User: The target is a Beta/gamma crystallin 'Greek key' domain-containing protein from Gnathostomata.

Target sequence: MRIYERPDFGGQMMEFMDDCPSVYDRFRYRDIHSCHVMDGYWIFYEHPNYRGRQYFMRPGEYRRYSDWGGYRSTIGSFRRMRDF

Starting minibinder: SEEEEAEAEEAAEEATGVPTPEQLEAFEAAVEAQELIIEFKRTKDPRVLRKVRRALRTMERLIEKRRAKKKFRQARALKAQLANAEDQLELALQ

Structure prediction before any mutation:
């Protein structure tokens, strides 16, 4: 999965193959503005350590946080669902 | 207590990182509800709203099914997902 600093896959990018308990510790932002899920299913969490509101991410392009139903871009952690 | 023991077993199973068919069923129900709410926000179509409400009722049934099987951590996780979906729908209705 690729996460992006800005909408429409803009700005800083980082690719993840596994769980991230703290987005800020790895990405240096508390926000994800767009993402590309290339395969697998992922869960976005509003807070670090898999807490808060959840957003369910199937493979696809999410050009802004409203594309996964969020009110704001704040994502603190995320987890990969394995063995699909 | 019996509940604490069931939760400890459930947590150990989750630590393996292998989702059960039941966990996948719950995930797919949550994804469907999320996608329908996004569609309703865009269209304001009452037919889509009926589909949203049906999807939320499915999640409620899955929560009760998990509690009956003593999958209390899964039930709490899905309940939080349902509450999140209900909050999203409430805002979409404004």
């Amino acid at each position: 999965m690729r996460i992006y600093e800005r909408p429409d896959f803009g700005g800083q990018m980082m690719e993840f193959m596994d769980d991230c308990p703290s987005v800020y510790d790895r990405f240096r932002y508390r926000d994800i503005h767009s993402c590309h899920v290339m395969d697998g299913y992922w869960i976005f969490y509003e807070h670090p350590n898999y807490r808060g509101r959840q957003y369910f991410m199937r493979p696809g392009e999410y050009r802004r946080y409203s594309d996964w139903g969020g009110y704001r871009s704040t994502i603190g952690s995320f987890r990969r669902m394995r063995d699909f | 207590s019996e509940e604490e023991e069931a939760e400890a077993e459930e947590a150990a199973e989750e630590a393996t990182g292998v989702p059960t068919p039941e966990q996948l069923e719950a995930f797919e129900a949550a994804v469907e509800a999320q996608e329908l709410i996004i569609e309703f926000k865009r269209t304001k179509d009452p037919r889509v709203l009926r589909k949203v409400r049906r999807a939320l009722r499915t999640m409620e049934r899955l929560i009760e099914k998990r509690r009956a099987k003593k999958k209390f951590r899964q039930a709490r996780a899905l309940k939080a997902q349902l509450a999140n979906a209900e909050d999203q729908l409430e805002l979409a209705l404004q």

Expert: All structures and binding effects discussed here are computed predictions, not laboratory measurements.

User: How does the binder fare with E35->F/Q88->E, taking the starting design as the reference?

Expert: Binder E35 forms a salt bridge with target R58, while Q88 only grazes target Y55 and G69. Predicted binding is essentially unchanged, so the reference stays. In a shifted pose, F35 lies against target R58 and Y62, and E88 gains a salt bridge to target R53 and a hydrogen bond to Y71. Losses may offset these gains: the R58 salt bridge goes, as do binder N84's bond to target Q54 and binder L91's contact with Y71.

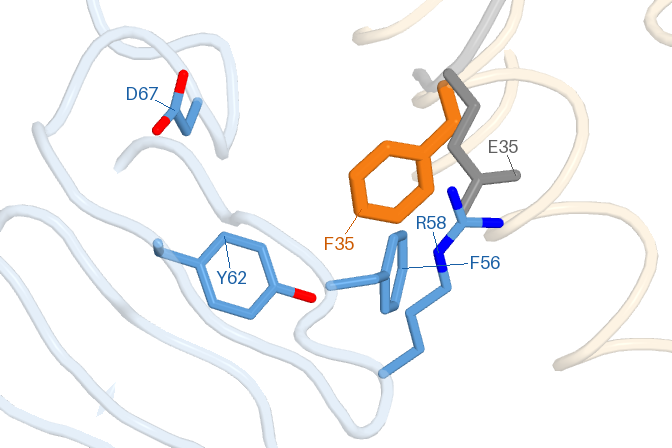
E35->F is shown with the old side chain gray, the new one orange, and target F56, R58, Y62 and D67 blue. Only one of the repeated predictions is pictured each time, with dashes for its possible hydrogen bonds; the text counts only contacts that most of the models share.

User: What about V31->E?

Expert: V31, in the binder's second helix, rests against target F56 and R58. The mutation is predicted to diminish binding. No reliable pose emerges, but placing a charge against the F56 ring probably costs more than pairing with R58 could repay.

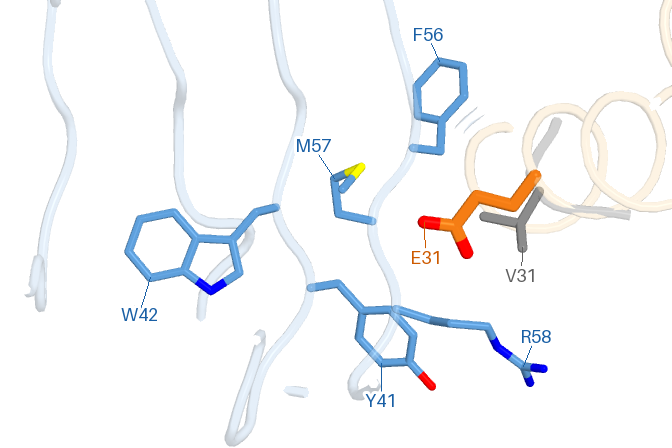
V31->E appears beside target Y41, F56 and R58.

User: And Q34->H/L91->F?

Expert: Binder Q34, in helix 2, hydrogen-bonds to the target backbone at F56 and W68, and L91, in helix 4, touches target Y71. This candidate is expected to be a weaker binder. Its placement is uncertain. Histidine may fail to reproduce glutamine's two bonds, though either mutation could be responsible.

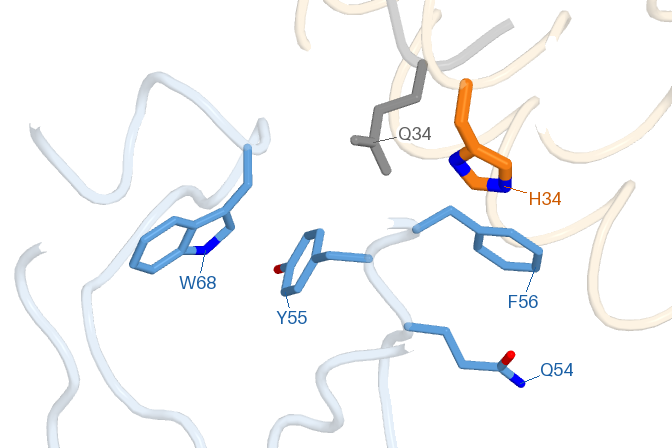
Q34->H is shown with target Q54, Y55, F56 and W68.

User: What does I38->F do?

Expert: I38, in binder helix 2, sits against target W68 and G69. Predicted binding is reduced. There is no dependable pose to inspect, but a rigid aromatic ring may fit poorly so near the target's backbone.

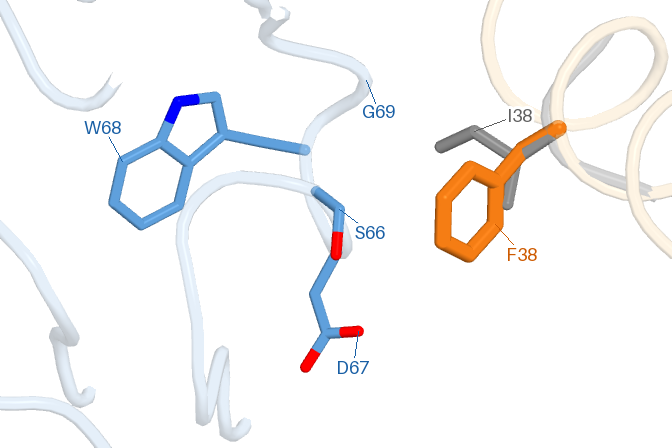
I38->F is shown near target S66, D67, W68 and G69.

User: How about E35->Y/I38->R?

Expert: Binder E35 pairs with target R58, and I38 covers target W68 and G69. Together the mutations are predicted to diminish binding, and the complex has no well-defined arrangement. Losing the salt bridge could matter, as could putting a charge into a nonpolar contact.

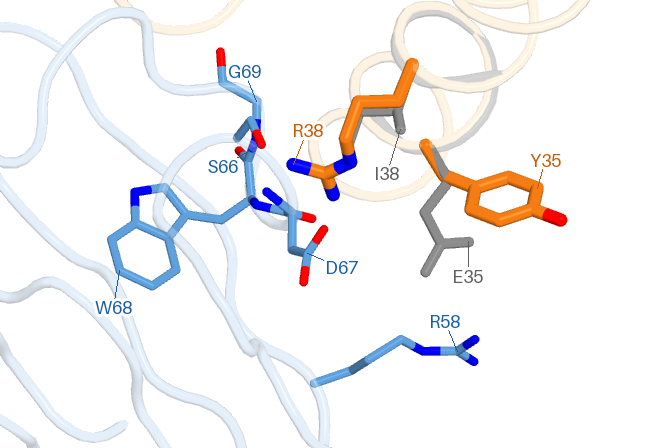
E35->Y/I38->R appears with target R58, D67, W68 and G69.

User: What happens with V31->M/Q34->L?

Expert: Binder V31 contacts target F56 and R58, while Q34 bonds to the target backbone at F56 and W68. A weaker binder is expected. The pose is unresolved, but leucine cannot make glutamine's side-chain hydrogen bonds, and the longer methionine might crowd its site.

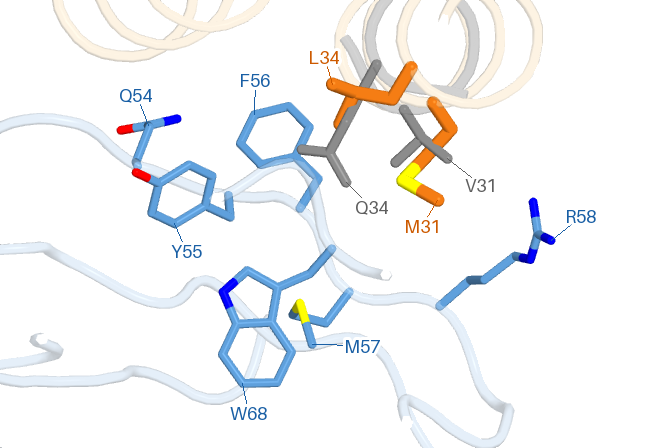
V31->M/Q34->L is shown with target Y55, F56, R58 and W68.

User: And L91->K?

Expert: Binder L91 leans on the ring of target Y71. Predicted binding is reduced, with no trustworthy pose. Lysine may cover that ring less well than leucine, or be repelled by nearby target R53.

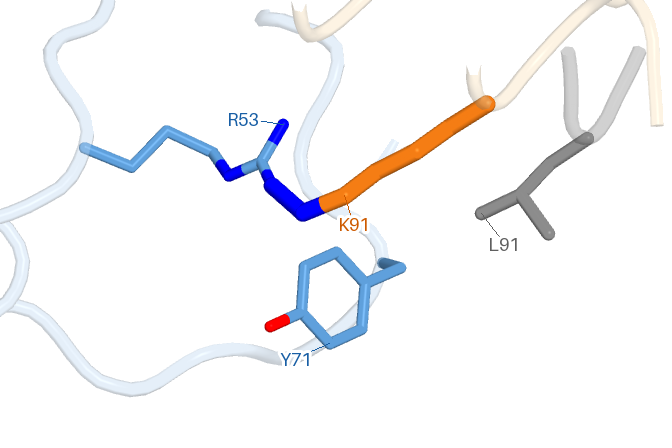
L91->K appears beside target R53 and Y71.

User: What comes of Q34->L/Q81->N?

Expert: Binder Q34 bonds to the backbone of target F56 and W68, and Q81, in helix 4, lies against F56. The pair is predicted to diminish binding. No clear pose results. Loss of the Q34 bonds is again a plausible cause, although the shorter asparagine could contribute.

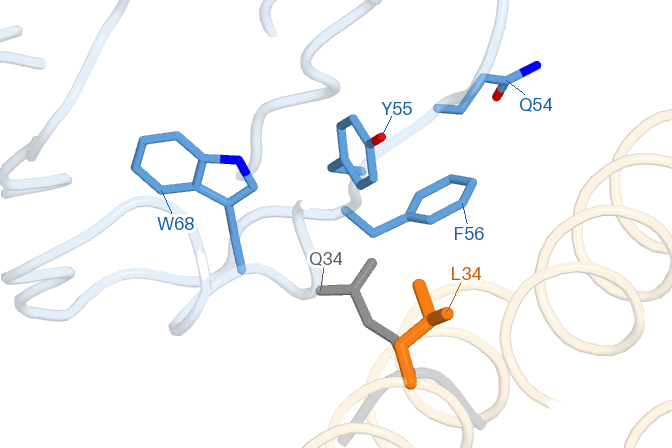
Q34->L is shown among target Q54, Y55, F56 and W68.

User: What about Q34->I alone?

Expert: This replaces the binder amide that reaches the target backbone at F56 and W68. The candidate is expected to be a weaker binder, and it cannot be placed reliably. As a single mutation, it points to Q34 itself: the target's backbone groups probably need a polar partner once the binder shields them from water.

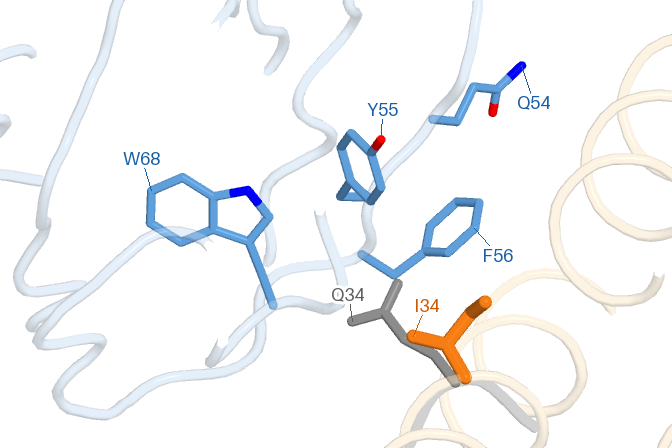
Q34->I appears with target Q54, Y55, F56 and W68.

User: How does P19->Y fare?

Expert: P19, in a binder loop, touches target M81, R82 and D83. Predicted binding is greatly improved, and this candidate becomes the reference. Y19 lies against target G40 and Y41 and hydrogen-bonds to the backbone of Y41 and M81. Tyrosine seems to suit these two target loops because it offers both a broad ring and a polar tip.

Adjustments elsewhere may help too. Binder Q23 gains a bond to the backbone of target R82, and binder A26 and F27 reach target F84. Meanwhile, binder F27 and L91 lose touch with target F56 and Y71, respectively.

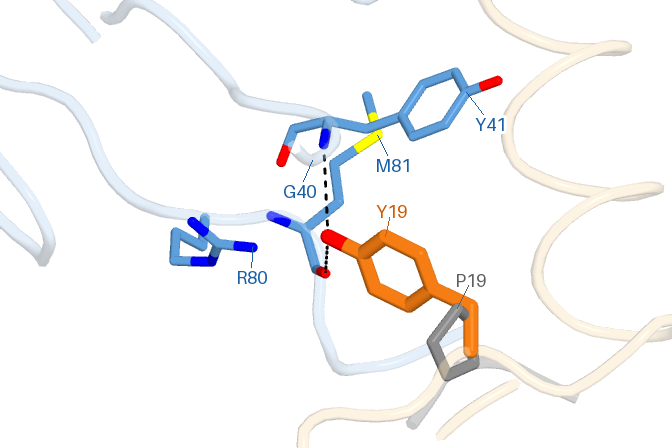
P19->Y is shown with target G40, Y41, R80 and M81.

User: What does E28->I/A77->N do?

Expert: E28, in binder helix 2, hydrogen-bonds to target Y41 and forms a salt bridge with R58. A77, in binder helix 4, touches target D83 and F84. Against the new reference, predicted binding is reduced. The binder takes a different pose, with I28 just brushing target F56 and N77 bonding to the backbone of target Q54. That bond may not make up for E28's polar contacts, but the two mutations cannot be judged separately.

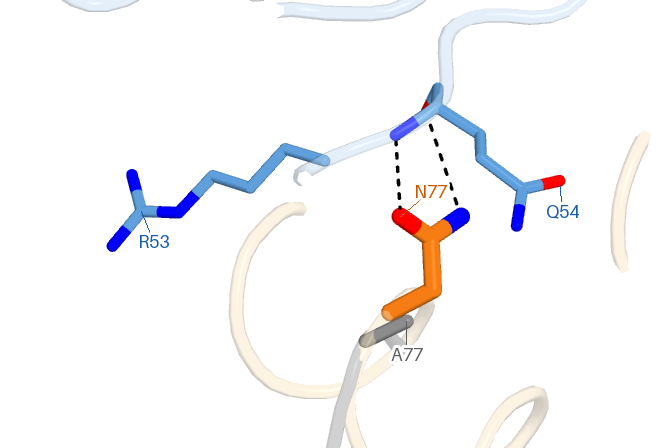
A77->N appears beside target R53 and Q54.

User: And Q23->D/F27->E?

Expert: Both sit in binder helix 2. Q23 bonds to the backbone of target R82 and touches F84, while F27 nestles among target Y41, M81 and F84. This candidate is expected to be a much weaker binder. It has no credible pose. Aspartate cannot donate a side-chain hydrogen bond as glutamine does, and glutamate probably suits that hydrophobic cluster badly.

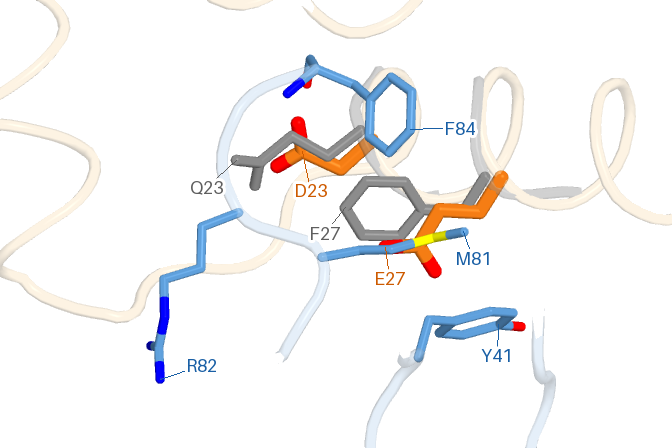
Q23->D/F27->E is shown with target Y41, M81, R82 and F84.

User: What about Q81->F/A85->L?

Expert: In binder helix 4, Q81 touches target F56 and F84, while A85 makes no consistent contact. The pair is predicted to boost binding and is carried into the reference. F81 meets target I43, F56, M81 and F84, and L85 reaches target F56. Fuller coverage of this hydrophobic patch is the likely reason, though neither mutation can take the credit alone.

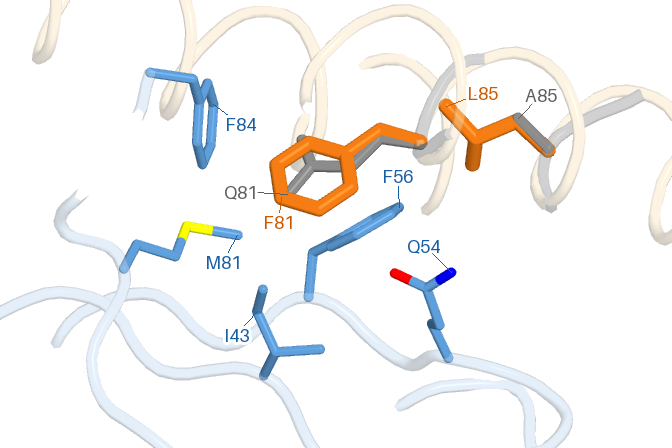
Q81->F/A85->L appears with target I43, F56, M81 and F84.

User: What happens with E32->Y/F81->A?

Expert: E32, in binder helix 2, only skims target R58, while binder F81 contacts target I43, F56, M81 and F84. Predicted binding is improved, making this the reference. Y32 also just skims R58, and A81 keeps only F56 and F84. Binder A77 gains contact with target D83, and binder Q88 with target Y55. The contacts do not readily explain the result. Alanine might let helix 4 settle better, but an effect of Y32 cannot be excluded.

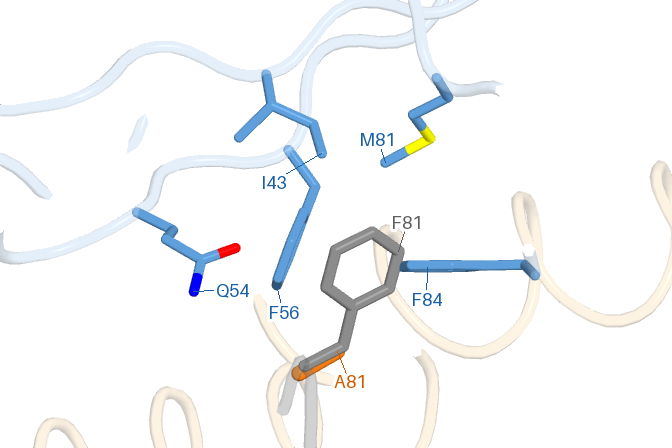
F81->A is shown with target I43, F56, M81 and F84.

User: How about A30->W/Q74->R?

Expert: A30, in binder helix 2, sits against target F56, and Q74, in helix 4, touches target F84. These mutations are predicted to diminish binding sharply. W30 contacts target Q54, F56 and F84, and R74 contacts target D83 and F84. However, binder Q88 loses target R53 and Y55, and binder L91 loses target Y71, a contact present again in the reference. The bulky tryptophan may wedge that end of helix 4 away, though it is not tested alone.

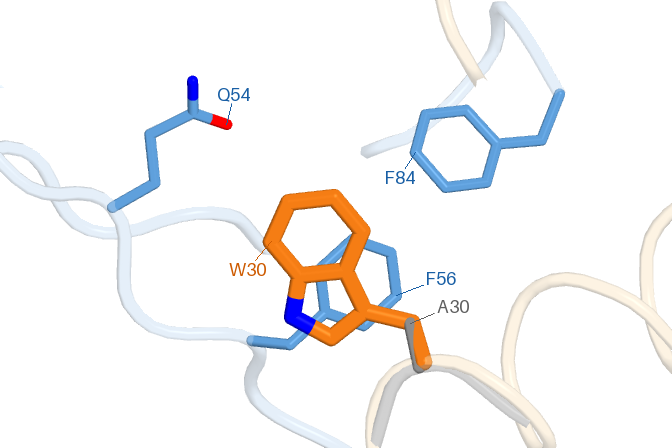
A30->W appears beside target Q54, F56 and F84.

User: And F27->E by itself?

Expert: Binder F27 is surrounded by target Y41, M81 and F84. Predicted binding is greatly reduced, and the reference stands. No convincing pose remains, probably because a charged group that prefers water replaces a ring in a nonpolar site. This mutation could therefore account for much of the Q23->D/F27->E result.

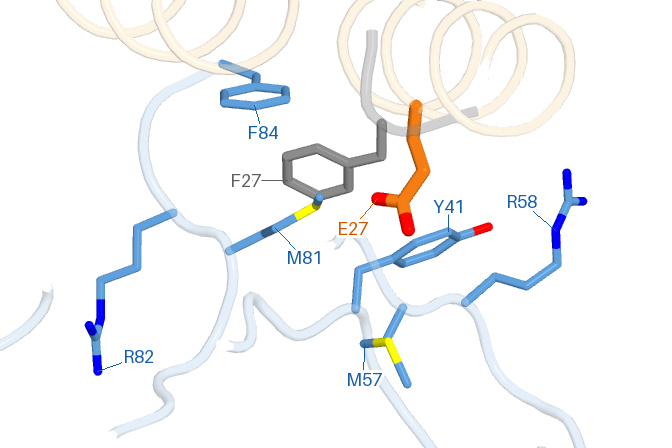
F27->E is shown with target Y41, M81, R82 and F84.

User: Which candidate ranks best overall?

Expert: The one carrying P19->Y/E32->Y/Q81->A/A85->L relative to the start. It is expected to be a much stronger binder than the starting design, and its interface is modelled with confidence.

Its sequence: SEEEEAEAEEAAEEATGVYTPEQLEAFEAAVYAQELIIEFKRTKDPRVLRKVRRALRTMERLIEKRRAKKKFRQARALKAALANLEDQLELALQ

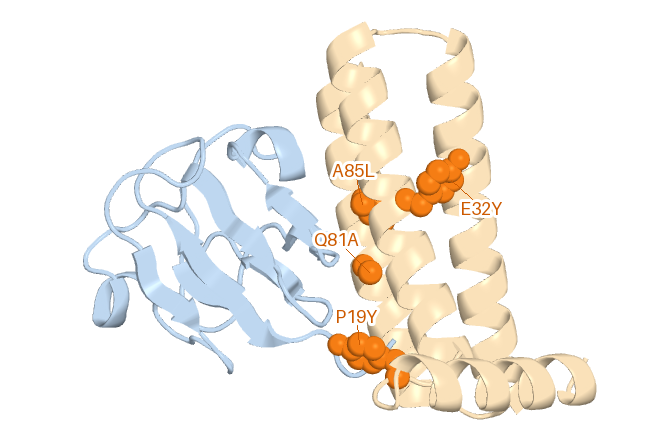
The whole complex shows the target in pale blue and the binder in pale orange, with side chains that differ from the start as orange spheres.

User: What does this target want from a binder?

Expert: The predictions favor nonpolar coverage of target Y41, F56, M81 and F84, combined with hydrogen bonds to the target's backbone. On the binder, single mutations support tyrosine at 19, phenylalanine at 27, glutamine at 34, and aliphatic side chains at 31, 38 and 91. Paired mutations give less direct support for glutamate at 28 near target Y41 and R58, leucine at 85 against target F56, and a small residue at 30. Alanine is enough at binder position 81, at least alongside Y32 and L85.

The predictions disfavor charges at binder positions 27, 31 and 91, a nonpolar replacement for Q34, and phenylalanine at 38. They also suggest caution with bulk at 30, since a side chain that touches more of the target locally may cost contacts elsewhere.